# Editing an antibody Fv against a regulator of ribonuclease activity B domain

Target, a regulator of ribonuclease activity B domain-containing protein from the Rhizobium/Agrobacterium group: MSLFEENAAILQKMESDGKDLSSPRSVDFCHVFPDKVSADAFARMAEAQGFAVAVDEVERETNPWDVTASKDMTPTCGAITSIEDRLDAVARSYQGRADGWGFFNV

Starting Fv: VH: EVQLVQSGAEVKKPGSSVKVSCKASGGSFSLSAFSWVRQAPGQGLEWMGVIILIYGKLNYAQKFQGRVTITADESTSTAYMELSSLRSEDTAVYYCARNDESSSGQPMFYWGQGTLVTVSS VL: NFMLTQPHSVSESPGKTVTISCTRSSGTTTALRVQWYQQRPGSAPTTVIYEGSKRPSGVPDRFSGSIDSSSNSASLTISGLKTEDEADYYCQSYGGMGLYAVFGGGTKLTVL

The two are predicted to dock like this:
Amino acid sequence: MSLFEENAAILQKMESDGKDLSSPRSVDFCHVFPDKVSADAFARMAEAQGFAVAVDEVERETNPWDVTASKDMTPTCGAITSIEDRLDAVARSYQGRADGWGFFNV
Amino acid sequence: EVQLVQSGAEVKKPGSSVKVSCKASGGSFSLSAFSWVRQAPGQGLEWMGVIILIYGKLNYAQKFQGRVTITADESTSTAYMELSSLRSEDTAVYYCARNDESSSGQPMFYWGQGTLVTVSS
Amino acid sequence: NFMLTQPHSVSESPGKTVTISCTRSSGTTTALRVQWYQQRPGSAPTTVIYEGSKRPSGVPDRFSGSIDSSSNSASLTISGLKTEDEADYYCQSYGGMGLYAVFGGGTKLTVL
């Protein structure tokens, strides 16, 4: 199943259960990194592109640095998938990777 | 209206396991996150873990890794927490908490009544 | 992980205002979000503030929450104190993109 198809299934379930996805809302895009230097570099890039960012260290054996990039947007499947793919590519250039998305309001 | 009803109090011996249930009604079960939080006598609230059903995510506090298992059964709208290798320090009231609009990171709006688990030899 | 620090106890007279602090030990966020729970003796906790300052339906407006990003802290303010407000209060925040929660140690509020 493609990333687009996975995201579509999640969004369709939310709508069928009554969630209104037609208006803009904060969407959180999550990423994990092996060290603080990599996490901070990614966070600076995401902030420069207009995302609000949060950087946290967590108790995890691998990739203990989380960076959440958040943006107010209408949460369409195409828009979410496009941002998720783009930020994953950037995260990988800093030795990290994407780790999902959601409406976390972090 | 959302309600969470937990299974009854249990008395357990050290080394055994306990499985606490949390029956949810109201709201959409699949859009919820279920957290488990315990409170030892006279102590504060201690987070144990979370299951976030819509995203298929599961996470445990490091302290409980290897001893705790959190599951959910959509057909019965019930969340479960199982804690193994019980010790006297595990004596506590165990709470489930549900976020009805869970995209992960939402507040714990609804709390179950708590389940007292007593571990004694 | 980070820690959330609360005062062990606070007290104040009926009709007055009390503020309970909650300070995050590490990590930096410009959007620190904190939940506040009230727990009366023998009862399950109930949510009085979420997302820093929002009140669930049924919580009186004399409960308010605020965030001070410069000090990485949150505050619960209870004005017009009533004897029924006597309880333990816990702050809670998320980390790891909402996949784990940290509770403060709790504050015992006494209304004298």

The site spanned a target helix (I10, K13, M14, D17), an acidic stretch from D56 to E59, and the strand and tail from D99 to V106. Heavy CDR-H1 and CDR-H2 covered the helix, while the light chain reached the acidic stretch and the tail.

Binder residues are marked heavy or light, and unmarked residues are the target's. Numbering is sequential along each chain. All structures and binding outcomes here were computed, not measured. Each mutant was built on the baseline, the best design up to that point.

## Heavy K57→R

Heavy K57, in CDR-H2, hydrogen-bonded to the backbone of D99. For binding, the edit to R was predicted to be beneficial, and it entered the baseline.

Heavy R57 kept that bond, packed against D99 and formed a salt bridge with it. Its broad guanidinium group probably served backbone and carboxylate at once.

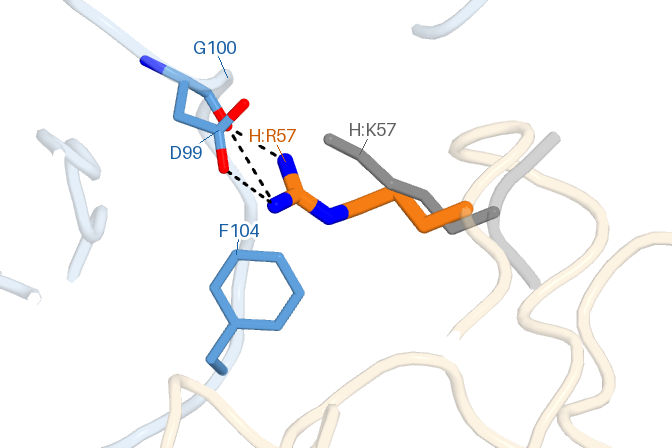
Heavy K57→R, with the old side chain gray, the new one orange, and target D99, G100 and F104 blue. These views use one predicted model apiece and draw its polar contacts as dashes; some don't hold up in repeat predictions, and the text doesn't count them.

## Heavy L31→N/I54→L

Heavy L31 rested on M14 and D17, and heavy I54 on K13 and M14. The prediction gave the baseline a large advantage over this mutant.

No reliable pose emerged to explain it. Adding polarity and moving a side-chain branch may have spoiled the fit to the helix, but neither edit was isolated.

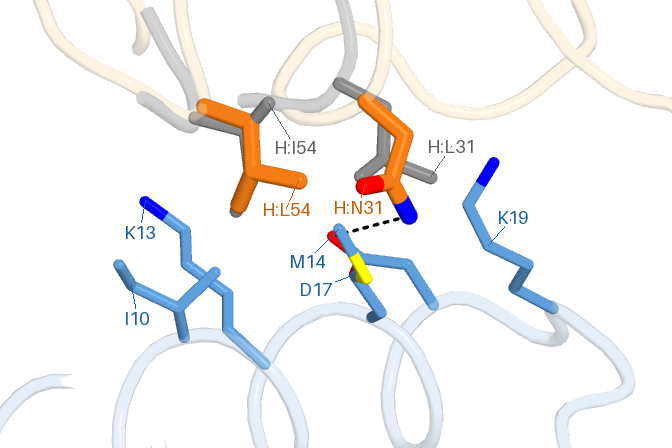
Heavy L31→N/I54→L with target I10, K13, M14, D17 and K19.

## Heavy I54→W

Heavy I54, against K13 and M14, was replaced alone. The mutant was expected to bind far less avidly than the baseline.

The complex could not be modelled with confidence. An indole was plausibly too bulky for the space beside the helix.

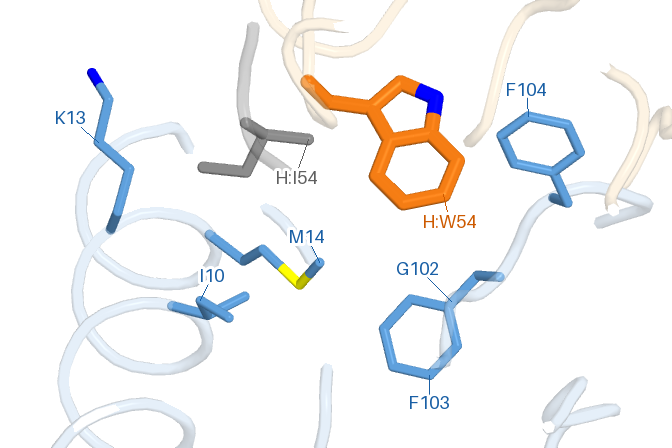
Heavy I54→W with target I10, K13, M14 and G102 to F104.

## Heavy S28→D/light G98→K

Heavy S28 hydrogen-bonded to D17, and light G98, in CDR-L3, grazed V106. Predicted affinity fell far below the baseline's.

Heavy D28 formed a salt bridge with K13 but sat close to the negative D17, while light K98 lay against F104. The pose shifted, and heavy L31 and I54 both lost M14. Charge repulsion was a likely contributor, though losing the flexible glycine may also have mattered.

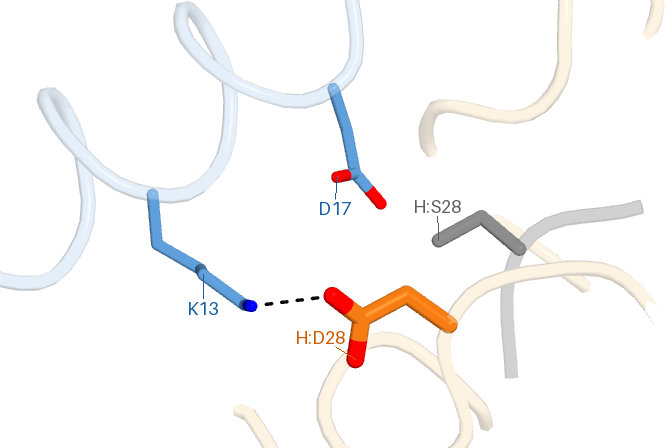
Heavy S28→D with target K13 and D17.

## Light M97→L/Y100→H

In CDR-L3, light M97 contacted C30 and F104, and light Y100 hydrogen-bonded to E59. With these edits, the modelled Fv appeared to bind less tightly.

Light L97 touched T68 instead, light H100 leaned on V58, and light R33 lost its packing with V106. Either the lost nonpolar contacts or the missing hydrogen bond could have been responsible.

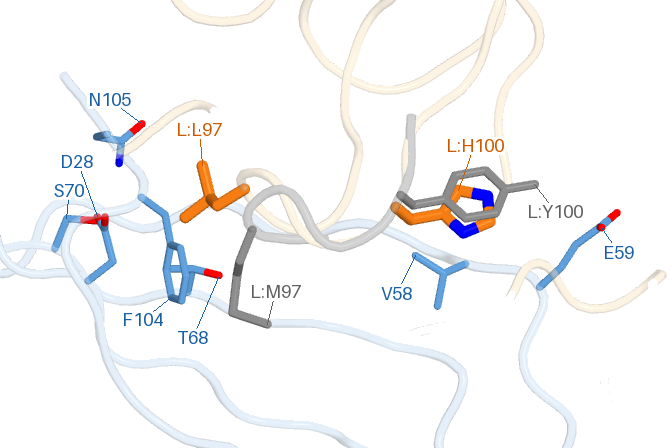
Light M97→L/Y100→H with target residues including V58, E59, T68 and F104.

## Heavy R57→F/S102→W

Heavy R57 held D99 by both backbone and side chain, while heavy S102, in CDR-H3, only brushed K19. In the prediction, the pair severely compromised binding.

There was no dependable pose to inspect. Phenylalanine could not have supplied arginine's polar bonds, but the bulk of heavy W102 was another possible cause.

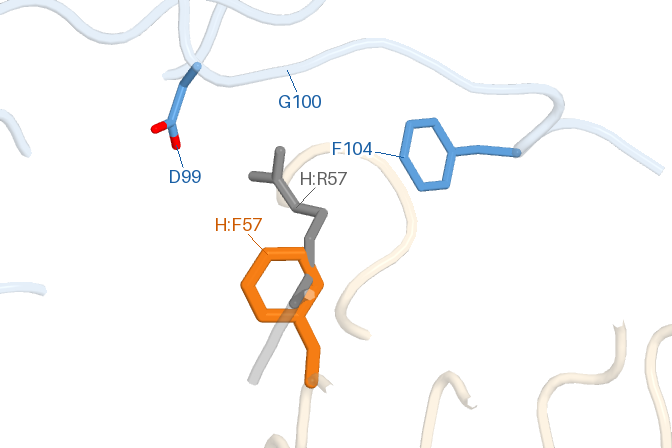
Heavy R57→F with target D99, G100 and F104.

## Heavy S30→F

Heavy S30, in CDR-H1, hydrogen-bonded to D17. The edit to F was harmful to predicted binding.

The ring settled on K13 and the pose moved. New salt bridges from heavy E101 to K19 and R25 did not compensate, suggesting that a small polar residue suited this spot better.

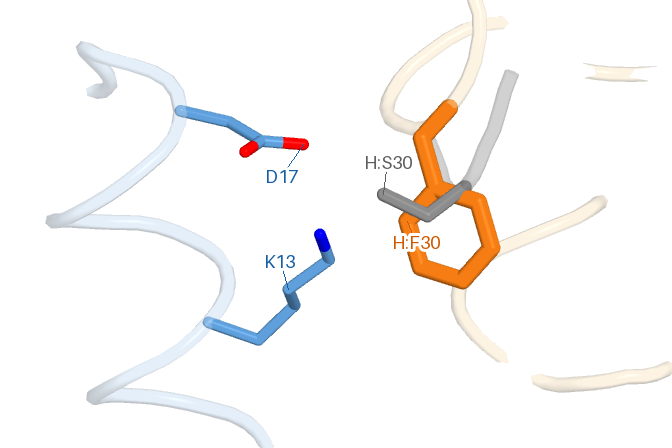
Heavy S30→F with target K13 and D17.

## Heavy S28→K

Heavy S28 supplied the other hydrogen bond to D17. Between the K mutant and the baseline, the computed advantage went to the baseline.

Heavy K28 lay against D17 with neither a hydrogen bond nor a salt bridge. An opposite charge was apparently no substitute for a short, well-placed hydroxyl.

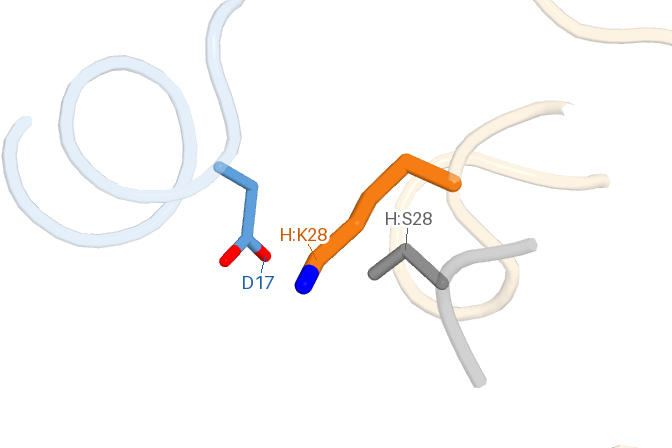
Heavy S28→K with target D17.

## Heavy D100→T/light G95→A

Neither heavy D100, in CDR-H3, nor light G95, in CDR-L3, touched the target consistently. The mutant was expected to bind more avidly than the baseline, and both edits were kept.

Light A95 packed against D56, and heavy T100 skimmed K19 and N105. In a shifted pose, heavy E101 paired backbones with N105 and heavy S102 met F104, although some helix contacts went, including the bond from heavy S30 to D17. The added methyl, the removal of a negative charge facing an acidic target, or both may have helped.

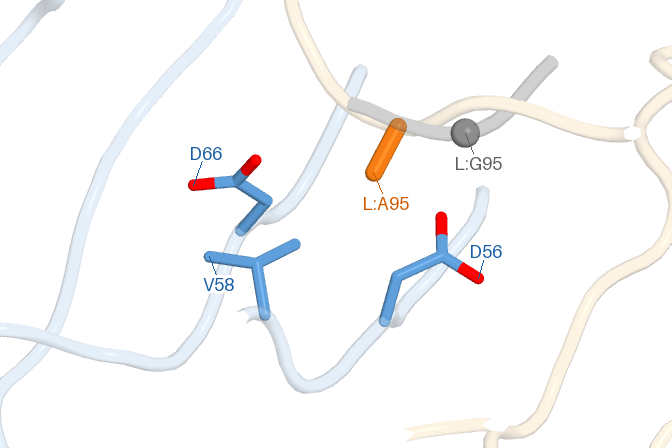
Light G95→A with target D56, V58 and D66.

## Heavy S28→H/E101→I

Heavy S28 touched and hydrogen-bonded to D17, and heavy E101 made the backbone bond with N105. Computed affinity decreased sharply relative to the baseline.

Heavy H28 bonded to the backbone of D17, while heavy I101 traded N105 for packing against V106. Heavy S102, P107 and F109 all left F104 as the pose shifted, a likely source of the decline.

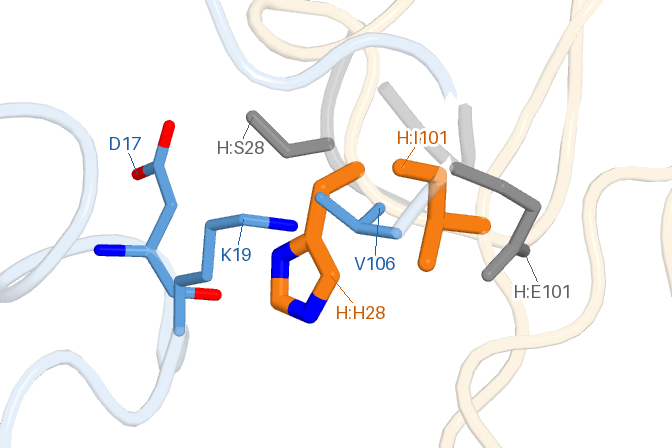
Heavy S28→H/E101→I with target D17, K19 and V106.

## Heavy I54→M/E101→V

Heavy I54 sat on I10 and M14, and heavy E101 was paired with N105. With these edits, the Fv was predicted to bind much less tightly.

Heavy M54 kept both helix contacts. Heavy V101 touched K19 and V106 without the backbone bond, the pose shifted, and heavy S102 and P107 again lost F104. This pointed toward a displaced CDR-H3, without clearing the methionine.

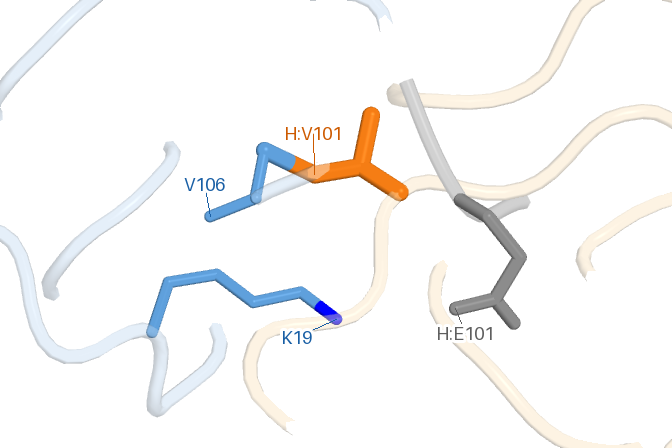
Heavy E101→V with target K19 and V106.

## Light T29→L/A95→Y

Light T29, in CDR-L1, had no stable contact, and light A95 touched D56. The edits appeared to compromise modelled binding.

Light L29 remained unengaged, while light Y95 spread over D56, E57 and V58. The Fv shifted, separating heavy E101 from N105 and heavy P107 from F104. The larger ring probably gained local contact at the expense of the overall fit.

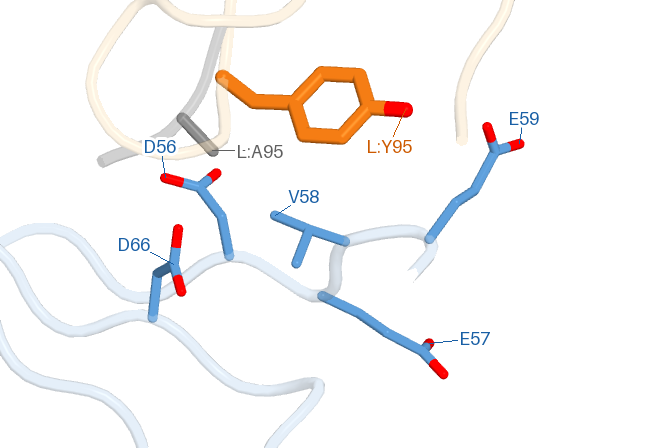
Light A95→Y with target D56 to E59 and D66.

## Heavy E101→G/S102→I

Heavy E101 bonded to the N105 backbone, and heavy S102 lay against F104. For predicted binding, the pair was very harmful.

Heavy G101 made no lasting contact, and heavy I102 met M14 instead of F104. Heavy F109 and light Y50 also lost F104. Extra flexibility, extra bulk or both may have drawn the loop off the target's tail.

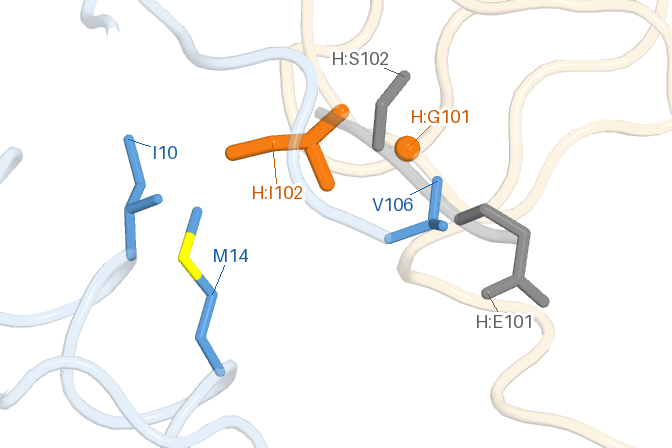
Heavy E101→G/S102→I with target I10, M14 and V106, the old binder laid onto the new pose.

## Heavy R57→K

This reversion replaced heavy R57, which had a backbone hydrogen bond and a salt bridge to D99. The predicted advantage lay with the baseline.

Heavy K57 kept only the backbone bond. This mirrored the first mutant and supported the salt bridge as the reason for arginine's edge.

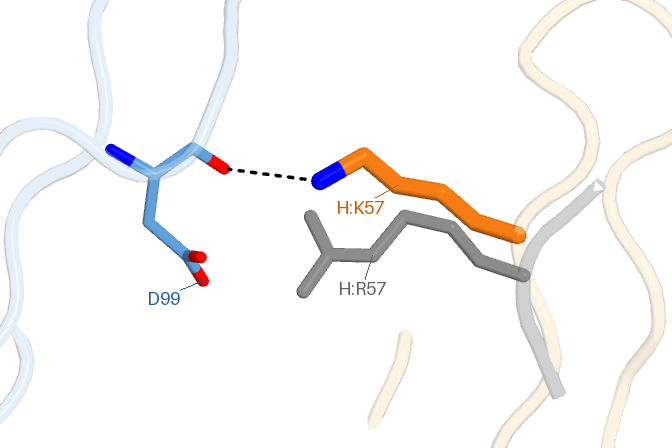
Heavy R57→K with target D99.

## Light Y94→F/L99→K

In CDR-L3, light Y94 made only glancing contact with D56 and F104, and light L99 had no steady partner. The mutant was expected to bind more avidly and became the baseline.

Light F94 packed against F104, and light K99 formed salt bridges with D66 and D99. Heavy I54 and Y55 regained helix contacts, while heavy R57 lost its salt bridge and heavy E101 its bond to N105. Shedding a hydroxyl may have improved ring packing, and the lysine plausibly suited the acidic patch, but their contributions were not separated.

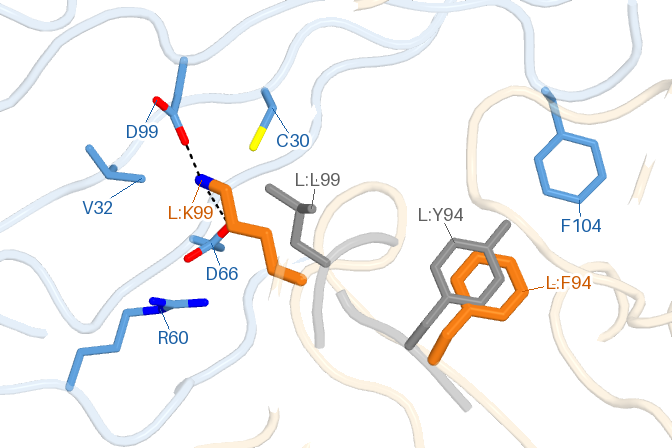
Light Y94→F/L99→K with target residues including D66, D99 and F104.

## Heavy M108→G/light L32→F

Heavy M108, in CDR-H3, had no persistent target contact, and light L32, in CDR-L1, rested on F104. Predicted affinity dropped steeply from the baseline.

Neither new residue engaged the target, and heavy L31 lost K19. The ring may not have fitted beside F104, or the glycine may have loosened CDR-H3, an effect these contacts could not show.

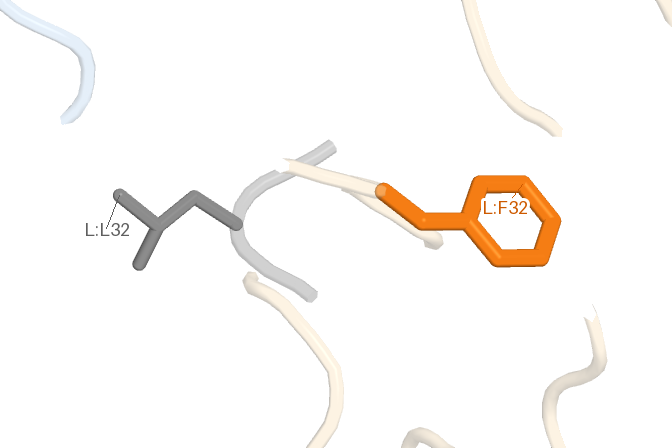
Light L32→F, the old binder laid onto the new pose, with no target residue near enough to draw.

## Heavy Y55→S/light M97→F

Heavy Y55 touched I10, M14, W101 and G102 and hydrogen-bonded to the F103 backbone. Light M97 touched D28, C30 and W101. In the prediction, the edits greatly compromised binding.

Heavy S55 held no steady contact, whereas light F97 covered D28, C30 and G102 to F104. Losing the tyrosine that spanned helix and strand seemed the likelier cause, though it was not tested alone.

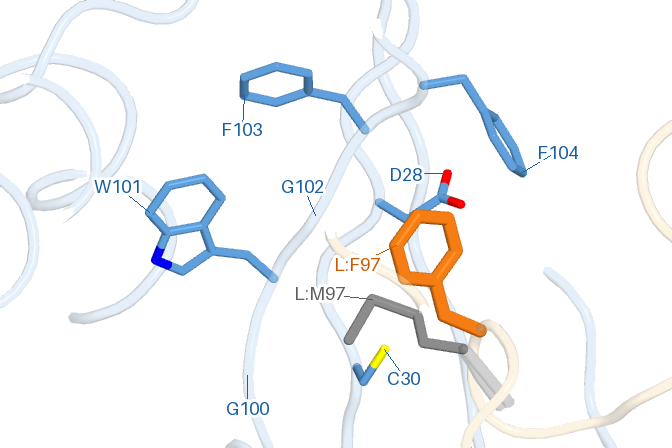
Light M97→F with target D28, C30 and G100 to F104.

## The resulting design

The best design carried heavy K57→R/D100→T and light Y94→F/G95→A/L99→K. It was predicted to bind far better than the starting Fv, with a confidently modelled interface.

Final Fv: VH: EVQLVQSGAEVKKPGSSVKVSCKASGGSFSLSAFSWVRQAPGQGLEWMGVIILIYGRLNYAQKFQGRVTITADESTSTAYMELSSLRSEDTAVYYCARNTESSSGQPMFYWGQGTLVTVSS VL: NFMLTQPHSVSESPGKTVTISCTRSSGTTTALRVQWYQQRPGSAPTTVIYEGSKRPSGVPDRFSGSIDSSSNSASLTISGLKTEDEADYYCQSFAGMGKYAVFGGGTKLTVL

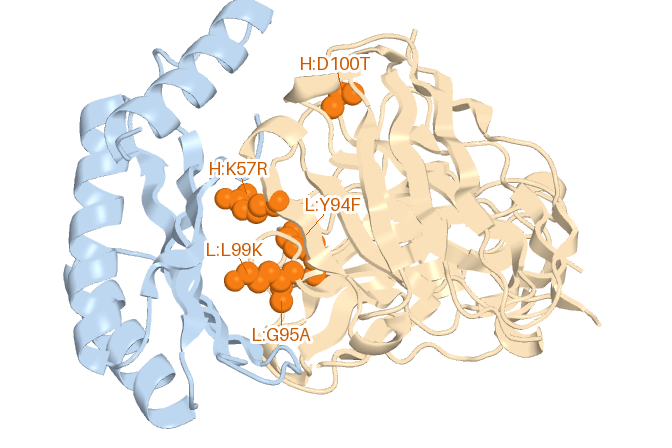
The final complex, with the target pale blue, the binder pale orange and side chains that differ from the start as orange spheres.

## What the target wanted

At the helix, the predictions favored small hydrogen-bonding residues at heavy 28 and 30, aliphatic ones at heavy 31 and 54, and a tyrosine at heavy 55 reaching across to the strand. Near D66 and D99 they favored positive charge, as heavy R57 and light K99. Around F104 they favored packing by light L32, R33 and F94, with heavy E101, S102 and S103 bonding to the target's backbone from F103 to V106. Light A95 fitted against D56, and light M97 against C30.

The predictions disfavored large rings at heavy 30 and 54 and lysine at heavy 28. With less certainty, because the edits came in pairs, they also argued against an acid beside D17, bulk at light 32 or 95, a small residue at heavy 55, and CDR-H3 edits that gave up contact with F104.